Scientist: A glutamate sits in a short loop between strands of this target, the Lar family restriction alleviation protein from Dorea. We start with an antibody Fv, numbered sequentially along each chain.

Target: MKYSERLKPCPFCGKKAEFRTNTTGTNGENFKYRFNIRCRNCGMNSSHIYGVEITFRNGDFVIIEDESDKAVEEWNRRAEDGKTD

Starting antibody: VH: EVQLVESGGALVQPGRSLRLSCAASGFTFSNSYMHWVRQAPGKGLEWVSGITISGSTIGYADSVKGRFTISRDNAKNSLYLQVNSLRAEDTALYYCVKDYGDYSDGYENQMAFAYWGQGTLVTVSS VL: DIVMTQFPLSLPVTPGEPASISCRSSQSPDLKVDLQILDWYLQKPGQSPQLLIYLVSNRYSGVPDRFSGSGSGTDFTLKISRVEAEDVGVYYCMQGYPPYTFGQGTRLEIK

The two are predicted to dock like this:
């Protein structure tokens, strides 16, 4: 299952959310991708910017640090909290 | 200011080998990922390989895997491509490419090919 | 490998009119969590390629604001709001998930 399919609907408008790449950058050998979660319809953003950091070994990329699960969990928690409104 | 000068392209018979070189200046070479991109005459662009600042390989295009080897010498500000077992399909202009990666600010540092050399021509023909 | 397909392959345009180039990937060009890395390049006649747009929609330094990029999932678009004579050349999209792959190119010509 893709990470985007794990996202609950936007807590504000109920439409689909998506991951959006904000920036990329290097930290010496490593390369970091920064992203957030955003509603495709109303533009509501996740509360934080998250990262995935990689390096390359023997022609394969290796994930060094990964906030993907944290990003999904925090978005989905907000969706559950919105239901109490 | 950023300069990338490729050399080593030649006319060769199939099955032969060449070593392509790229002399870099105008930036801190040892802080930049580097790439090779090729373009067959009258055709589109094909990424060949890339290499990290420490010399770890990002990868190879399937069409050259096992035959080509990327390397770098940070002391000489030089990027290399060893091209072995050359085929007619390898005939192309080979570009040395610096990505936009700079090591100070993530907002402008991308895996995007911002600087290209003029290319060195490899012709593989009987 | 992710296959990038451009449309149209040839694009004759009258100066001052808009142009639109499409790029479709065989699968979403994601490194992780559906992070989409898609660039656009222009190769003017007799020149090396030059970067126009990175990360789908960001203009590289010095690129005129008549160029814009958009898209998500597998479908991406480069738009030129008013084509000028210096815009002639071949446009390539590239997806940034290794191994990197280019579209086959779109030749923009003044008719």
């Amino acid at each position: 299952m893709k990470y985007s399919e794990r996202l609950k609907p936007c807590p504000f408008c109920g439409k689909k959310a998506e991951f959006r790449t904000n920036t990329t950058g290097t930290n010496g050998e490593n390369f970091k991708y920064r992203f957030n979660i955003r509603c495709r319809n109303c533009g509501m953003n996740s509360s934080h910017i998250y990262g995935v950091e990689i390096t390359f070994r023997n022609g394969d990329f290796v994930i060094i640090e990964d906030e993907s699960d944290k990003a999904v969990e925090e978005w989905n928690r907000r969706a559950e909290d919105g239901k109490t409104d | 200011e950023v300069q990338l000068v490729e050399s080593g392209g030649a006319l060769v018979q199939p099955g032969r080998s060449l070593r392509l070189s790229c002399a870099a200046s105008g930036f801190t070479f040892s802080n930049s990922y580097m790439h090779w991109v090729r373009q067959a005459p009258g055709k589109g662009l094909e990424w060949v390989s890339g290499i990290t600042i420490s010399g770890s390989t990002i990868g190879y295009a399937d069409s050259v895997k096992g035959r080509f080897t990327i390397s770098r010498d940070n002391a000489k500000n030089s990027l290399y491509l060893q091209v072995n077992s050359l085929r007619a399909e390898d005939t192309a202009l080979y570009y040395c490419v610096k990505d936009y990666g700079d090591y100070s600010d993530g907002y402008e540092n991308q895996m995007a090919f911002a600087y290209w050399g003029q290319g060195t021509l490899v012709t593989v023909s009987s | 490998d992710i296959v990038m397909t451009q449309f149209p392959l040839s694009l004759p345009v009258t100066p001052g009119e808009p142009a639109s180039i499409s790029c479709r990937s065989s699968q979403s060009p994601d490194l992780k969590v559906d992070l989409q890395i898609l660039d656009w390049y222009l190769q003017k006649p007799g020149q090396s390629p030059q970067l126009l747009i990175y990360l789908v929609s960001n203009r590289y330094s010095g690129v005129p604001d008549r160029f814009s990029g958009s898209g998500s999932g597998t479908d991406f678009t480069l738009k030129i709001s008013r084509v000028e004579a210096e815009d002639v050349g071949v446009y390539y999209c590239m997806q940034g998930y290794p191994p990197y792959t280019f579209g086959q190119g779109t030749r923009l010509e003044i008719k």

How does the antibody meet that site?

Colleague: Every structure and binding effect we discuss is computed, not measured. The glutamate is target E29, which hydrogen-bonds with heavy T52 and S54 in CDR-H2. Light CDR-L1 covers a hydrophobic patch that includes target F19, Y33 and F35, while light P98 in CDR-L3 rests on target F56. Each mutant is compared with the parent sequence, meaning the best design so far.

Scientist: What happens with heavy G59Q and light V33M?

Colleague: Predicted affinity decreases. Heavy G59 only grazes the target, but light V33 nestles among target Y3, F19, F35 and S68. A longer methionine might crowd that space, though the mutant has no reliable pose to show it.

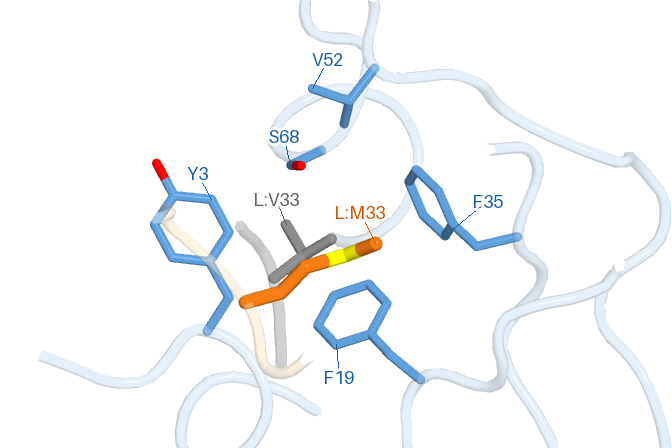
Light V33M near target Y3, F19 and F35, with the old side chain gray, the new one orange and target residues blue. Throughout, dashed lines are the polar contacts of just the one model drawn; the text follows the consensus of the predictions, so the two can differ.

Scientist: And heavy G106P with heavy Q110H, both in CDR-H3?

Colleague: That mutant ranks lower. In the parent, heavy G106 brushes target R34, and heavy Q110 brushes target T23 and T24. Proline could restrict the loop's backbone, but the new pose is too uncertain to settle the cause.

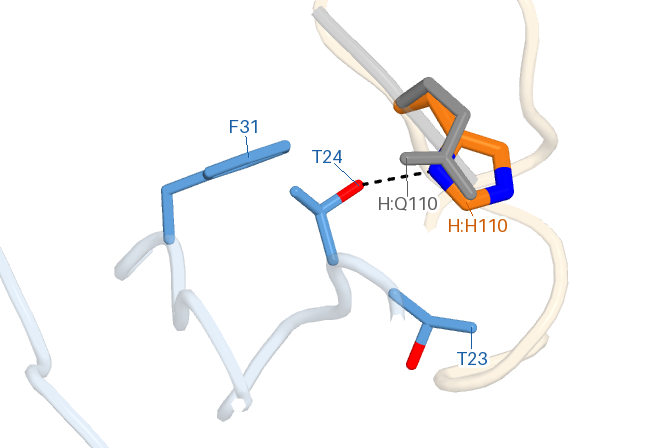
Heavy Q110H with target T23, T24 and F31.

Scientist: How about heavy G59Y with light L35E?

Colleague: Predicted binding is much weaker, and no dependable pose emerges. Light L35 normally lies against target Y33 and F35, where burying a carboxylate would probably be costly. The bulky tyrosine replacing heavy G59 could also contribute.

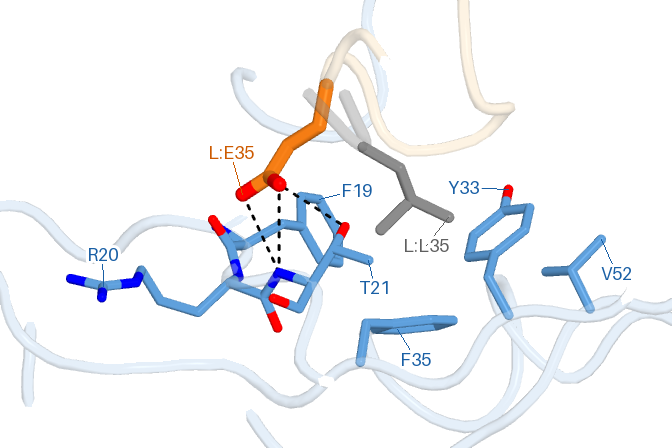
Light L35E with target F19, Y33 and F35.

Scientist: What do heavy G106N and Y107R do?

Colleague: Predicted affinity is essentially unchanged. Heavy 106 gives up its faint touch on target R34, and neither tyrosine nor arginine at heavy 107 holds a lasting contact. There seems to be little to lose here.

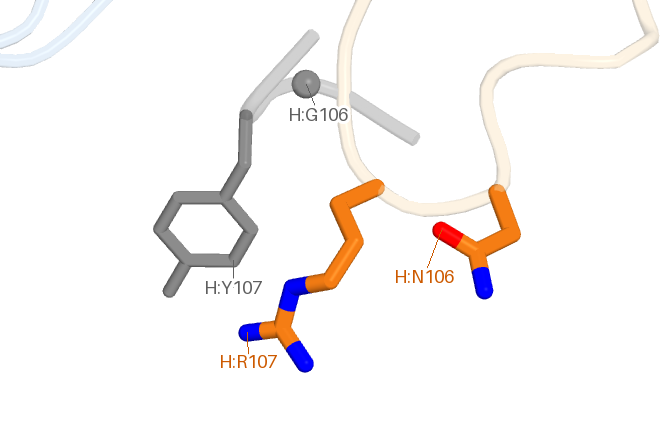
Heavy Y107R and G106N, with the old binder overlaid on the new pose and no target residue close enough to draw.

Scientist: Suppose we combine heavy Y107S and Q110E.

Colleague: The mutant ranks about level with the parent. The serine skims target T26, and the glutamate hydrogen-bonds to target T24, including its backbone. Heavy E108 also gains a hydrogen bond to target T23 and a salt bridge with target R34. These contacts don't explain the flat result, though polar groups must shed water to pair up.

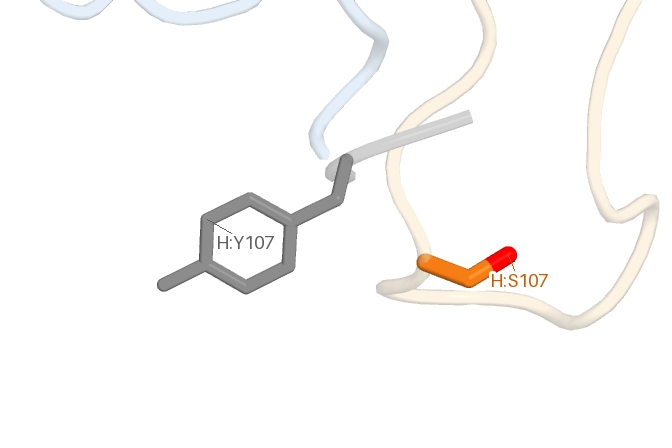
Heavy Y107S, with the old binder overlaid on the new pose and no target residue in range.

Scientist: In CDR-L1, what about light D34S and Q36Y?

Colleague: The pair is predicted to weaken binding. Light D34 lies at the edge of target F19, and light Q36 makes a backbone hydrogen bond with target T21. Either mutation might disturb the loop's shape, but the mutant's placement is unreliable.

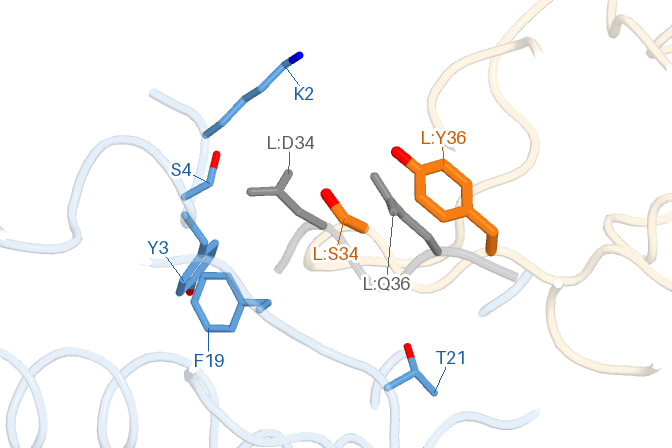
Light D34S and Q36Y near target Y3, F19 and T21.

Scientist: And heavy I53T with Y107D?

Colleague: Predicted binding stays much the same. Heavy I53 leans on target G28, whereas the smaller threonine only brushes target G28 and E29. Heavy 107 still has no lasting contact, so both positions appear forgiving.

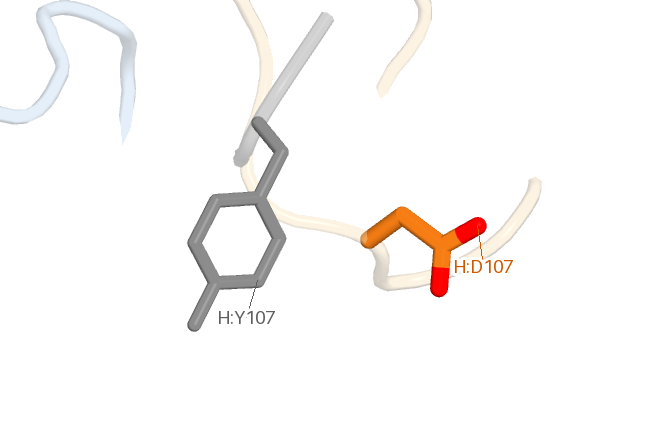
Heavy Y107D, with the old binder overlaid on the new pose and no target residue nearby.

Scientist: What comes of heavy I58T with light I37W?

Colleague: They are expected to reduce affinity sharply. Heavy I58 sits against target F56, and light I37 against target Y33. Threonine offers less hydrophobic surface and tryptophan needs far more room, so either could spoil the fit. No trustworthy pose tells us which.

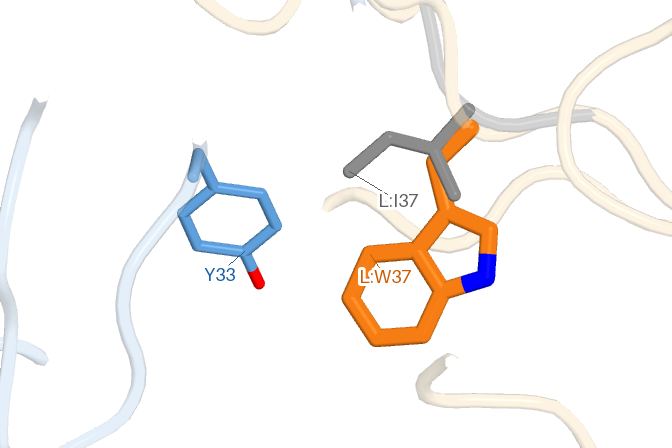
Light I37W beside target Y33, with the mutant overlaid on the parent's pose.

Scientist: How do heavy I53L and light S28N fare?

Colleague: They leave the ranking about where it is. Leucine covers target G28 as isoleucine does, and light 28 loses a marginal contact with target K2. Elsewhere, new hydrogen bonds to target N30, Y33 and G59 appear while heavy I58 leaves target F56, which may be an even trade.

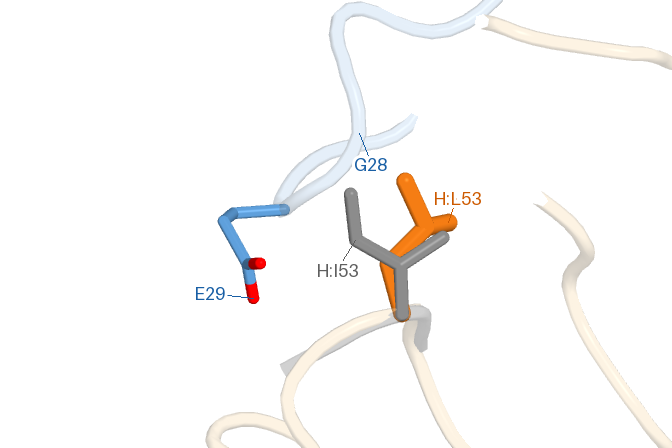
Heavy I53L near target G28 and E29, with the old binder overlaid on the new pose.

Scientist: Take heavy Y107K with light P98W.

Colleague: Predicted affinity falls, and the pose becomes uncertain. Heavy 107 has no stable contact in the parent and has tolerated arginine, serine and aspartate. I therefore suspect the tryptophan, which replaces a compact, rigid proline against target F56, although it isn't tested alone.

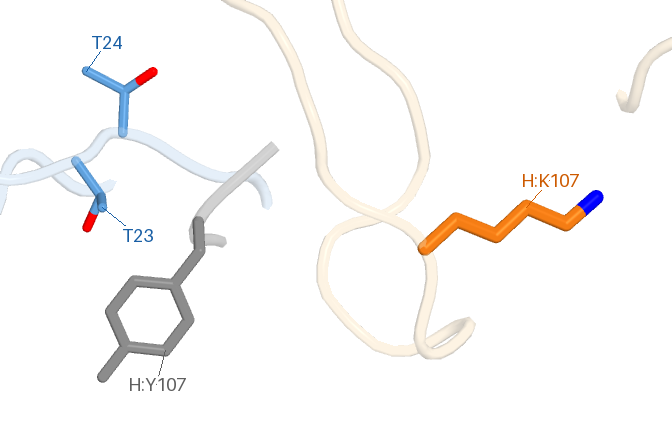
Heavy Y107K with target T23 and T24, the mutant overlaid on the parent's pose.

Scientist: What about heavy T52M and G106D?

Colleague: This mutant is predicted to strengthen binding, and it becomes the parent sequence. Threonine at heavy 52 hydrogen-bonds to target E29 and touches target F56, whereas the flexible methionine spreads over target G28, E29 and F31. Heavy D106 makes a backbone hydrogen bond with target R34, which the glycine only grazes. Heavy T57 replaces heavy I58 against target F56, and heavy K65 forms a salt bridge with target D60. These gains apparently outweigh the loss of some hydrogen bonds to target E29, but neither mutation can take sole credit.

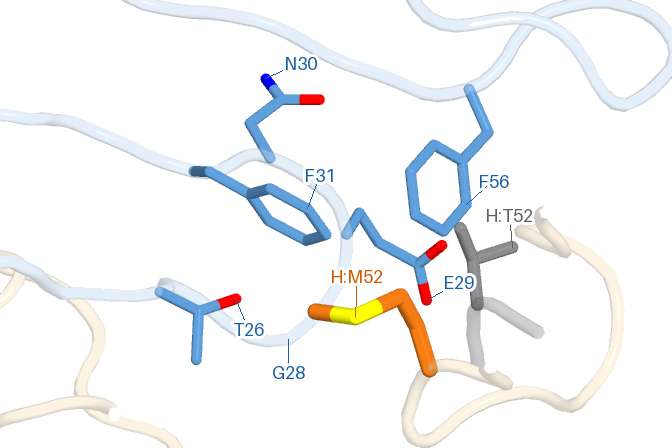
Heavy T52M with target G28, E29, F31 and F56.

Scientist: From that parent, what do heavy Q110R and light Y97I do?

Colleague: Predicted binding is far weaker, with no credible pose. In this parent, heavy Q110 hydrogen-bonds to target T24, and light Y97 lies against target Y33 and I54. Arginine may fit poorly beside the strand, or isoleucine may fail to replace the flat ring.

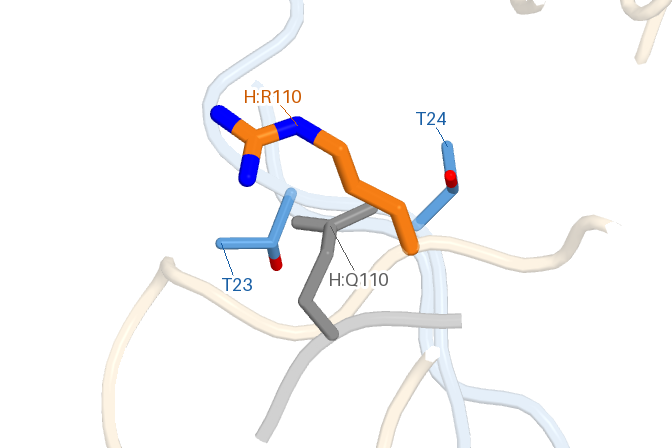
Heavy Q110R near target T23 and T24.

Scientist: And heavy M52S with Q110H?

Colleague: Predicted affinity holds roughly steady. Serine gives up methionine's contacts with target G28 and F31 but hydrogen-bonds to target E29, as heavy S54 and S56 also do. Histidine rests on target T23 instead of bonding to target T24. So heavy 52 seems able to serve through either packing or polar contacts. Histidine's tolerance here also casts suspicion on proline in the earlier heavy G106P mutant. The parent keeps its methionine.

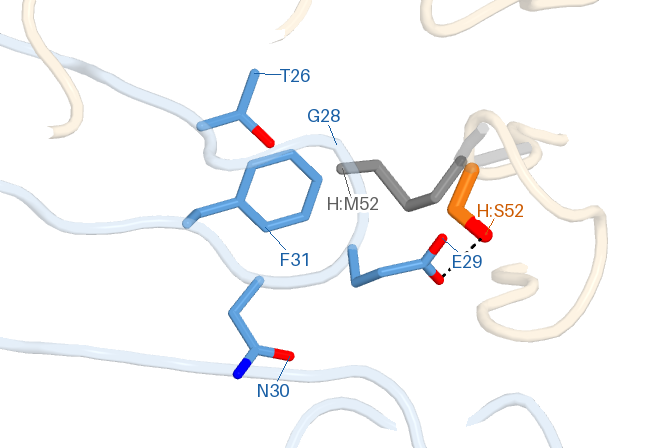
Heavy M52S with target G28, E29 and F31.

Scientist: What happens with heavy Y33V and S104H?

Colleague: The mutant ranks higher, so both mutations join the parent sequence. Heavy Y33, in CDR-H1, has no stable contact by this stage, and valine just reaches target T26. Heavy 104 loses a backbone-to-backbone hydrogen bond with target T26, and the histidine only skims target T26 and N27. Heavy S54 regains a backbone hydrogen bond with target E29. Removing the tyrosine might let the target loop settle, but the contacts don't clearly explain the gain.

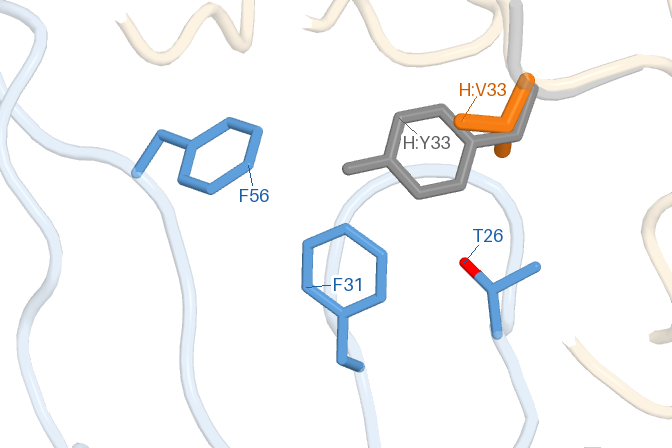
Heavy Y33V with target T26, F31 and F56.

Scientist: How about heavy G59V with Q110E?

Colleague: Together they are expected to enhance affinity, and both carry forward. Where glycine offers almost no surface, valine presses against target F31 and F56. Heavy 110 loses its hydrogen bond to target T24. The pose shifts, and heavy I53 and G55 gain backbone hydrogen bonds with target E29, while heavy W47 leaves target F61. Valine is the likelier contributor, since heavy Q110E appeared in a neutral mutant earlier. Its compact shape may fit where glutamine and tyrosine might not, though each came with a second mutation.

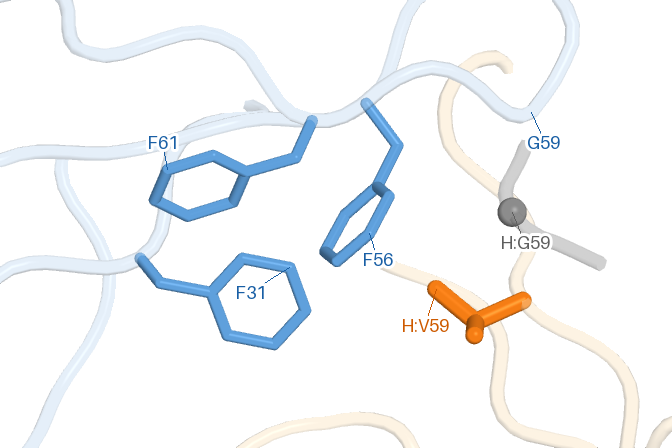
Heavy G59V with target F31, F56 and F61.

Scientist: What if heavy V59G is paired with light L35D?

Colleague: Predicted affinity drops steeply. Glycine gives up the packing against target F31 and F56, and aspartate abandons target Y33 and F35 for target T21. The pose moves, and heavy I53 and G55 lose their bonds to target E29. Both mutants with an acid at light 35 fare very poorly, suggesting that this aromatic patch dislikes charge, although both also alter heavy 59.

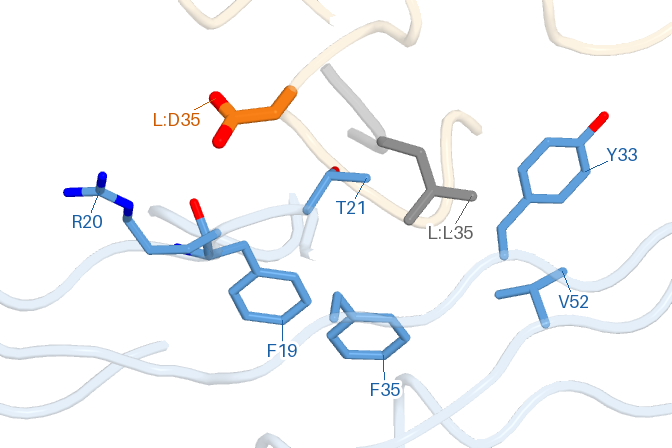
Light L35D with target T21, Y33 and F35.

Scientist: And heavy I53W with light Y97F?

Colleague: Predicted binding is about as strong as before. Tryptophan extends across target T26, N27 and G28, but heavy 53 and S54 lose hydrogen bonds to target E29. Phenylalanine meets target Y33 and I54, whereas this parent's tyrosine has no stable contact. The extra packing may simply offset the lost bonds.

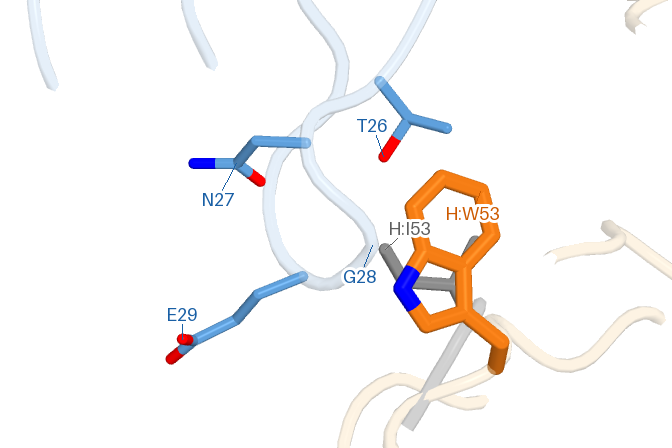
Heavy I53W with target T26, N27, G28 and E29.

Scientist: What do heavy G101L and Y103L do?

Colleague: The ranking hardly moves. Both original residues pair backbone to backbone with target T26, and the tyrosine also covers target G25, N27, K32 and R34. Those bonds disappear, but heavy L101 lies against target G25 and T26, and heavy L103 against target N27 and G28. Again, one set of contacts seems to substitute for another.

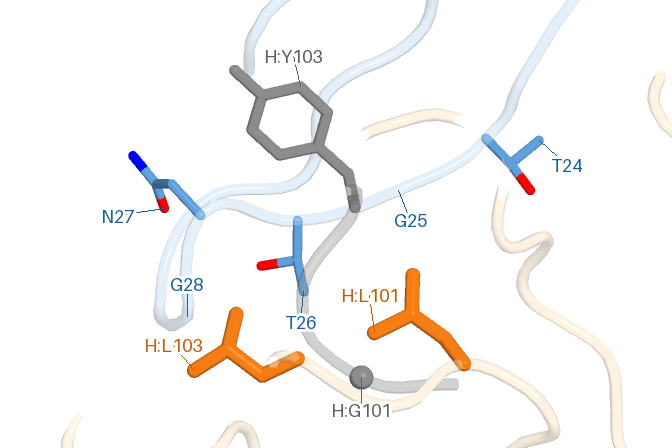
Heavy Y103L and G101L along target T24 to G28, with the old binder overlaid on the new pose.

Scientist: Which design is best overall?

Colleague: The one carrying heavy Y33V, T52M, G59V, S104H, G106D and Q110E, with the light chain unchanged. It ranks far higher than the start, and its interface is predicted with confidence.

Final antibody: VH: EVQLVESGGALVQPGRSLRLSCAASGFTFSNSVMHWVRQAPGKGLEWVSGIMISGSTIVYADSVKGRFTISRDNAKNSLYLQVNSLRAEDTALYYCVKDYGDYHDDYENEMAFAYWGQGTLVTVSS VL: DIVMTQFPLSLPVTPGEPASISCRSSQSPDLKVDLQILDWYLQKPGQSPQLLIYLVSNRYSGVPDRFSGSGSGTDFTLKISRVEAEDVGVYYCMQGYPPYTFGQGTRLEIK

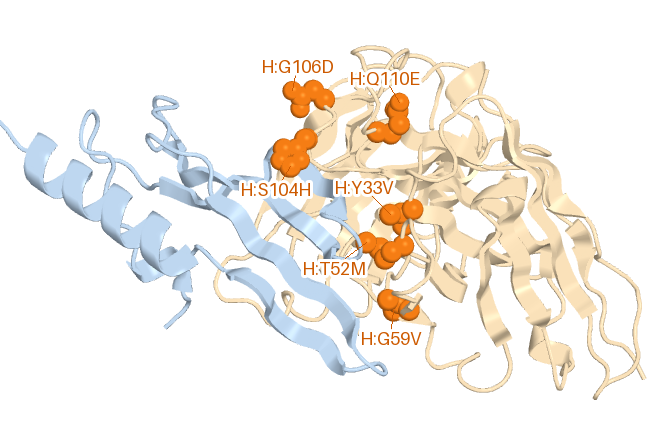
The final complex, with the target pale blue, the binder pale orange and side chains that differ from the start as orange spheres.

Scientist: So what does this target want from a binder?

Colleague: The predictions favor a CDR-H2 that cradles target E29, using the backbone of heavy 53 to 57 and small hydroxyl side chains such as heavy S54 and S56. Beside it, they favor methionine at heavy 52, though serine can serve, and a compact hydrophobe at heavy 59 against target F31 and F56. Valine at heavy 33 and aspartate at heavy 106 accompany gains without being isolated. CDR-H3 runs along target T24 to N27, where backbone pairing and leucine packing both appear acceptable.

On the light chain, they favor keeping aliphatic V33, L35 and I37 against target F19, Y33 and F35, with light P98 on target F31 and F56 and light K32 salt-bridged to target D69. Heavy 53 and 107 tolerate varied side chains with little reward. Since all mutations come in pairs, the cautions are inferences: avoid acids at light 35, larger side chains at light 33, 37 and 98, proline at heavy 106, and combining arginine at heavy 110 with loss of the ring at light 97.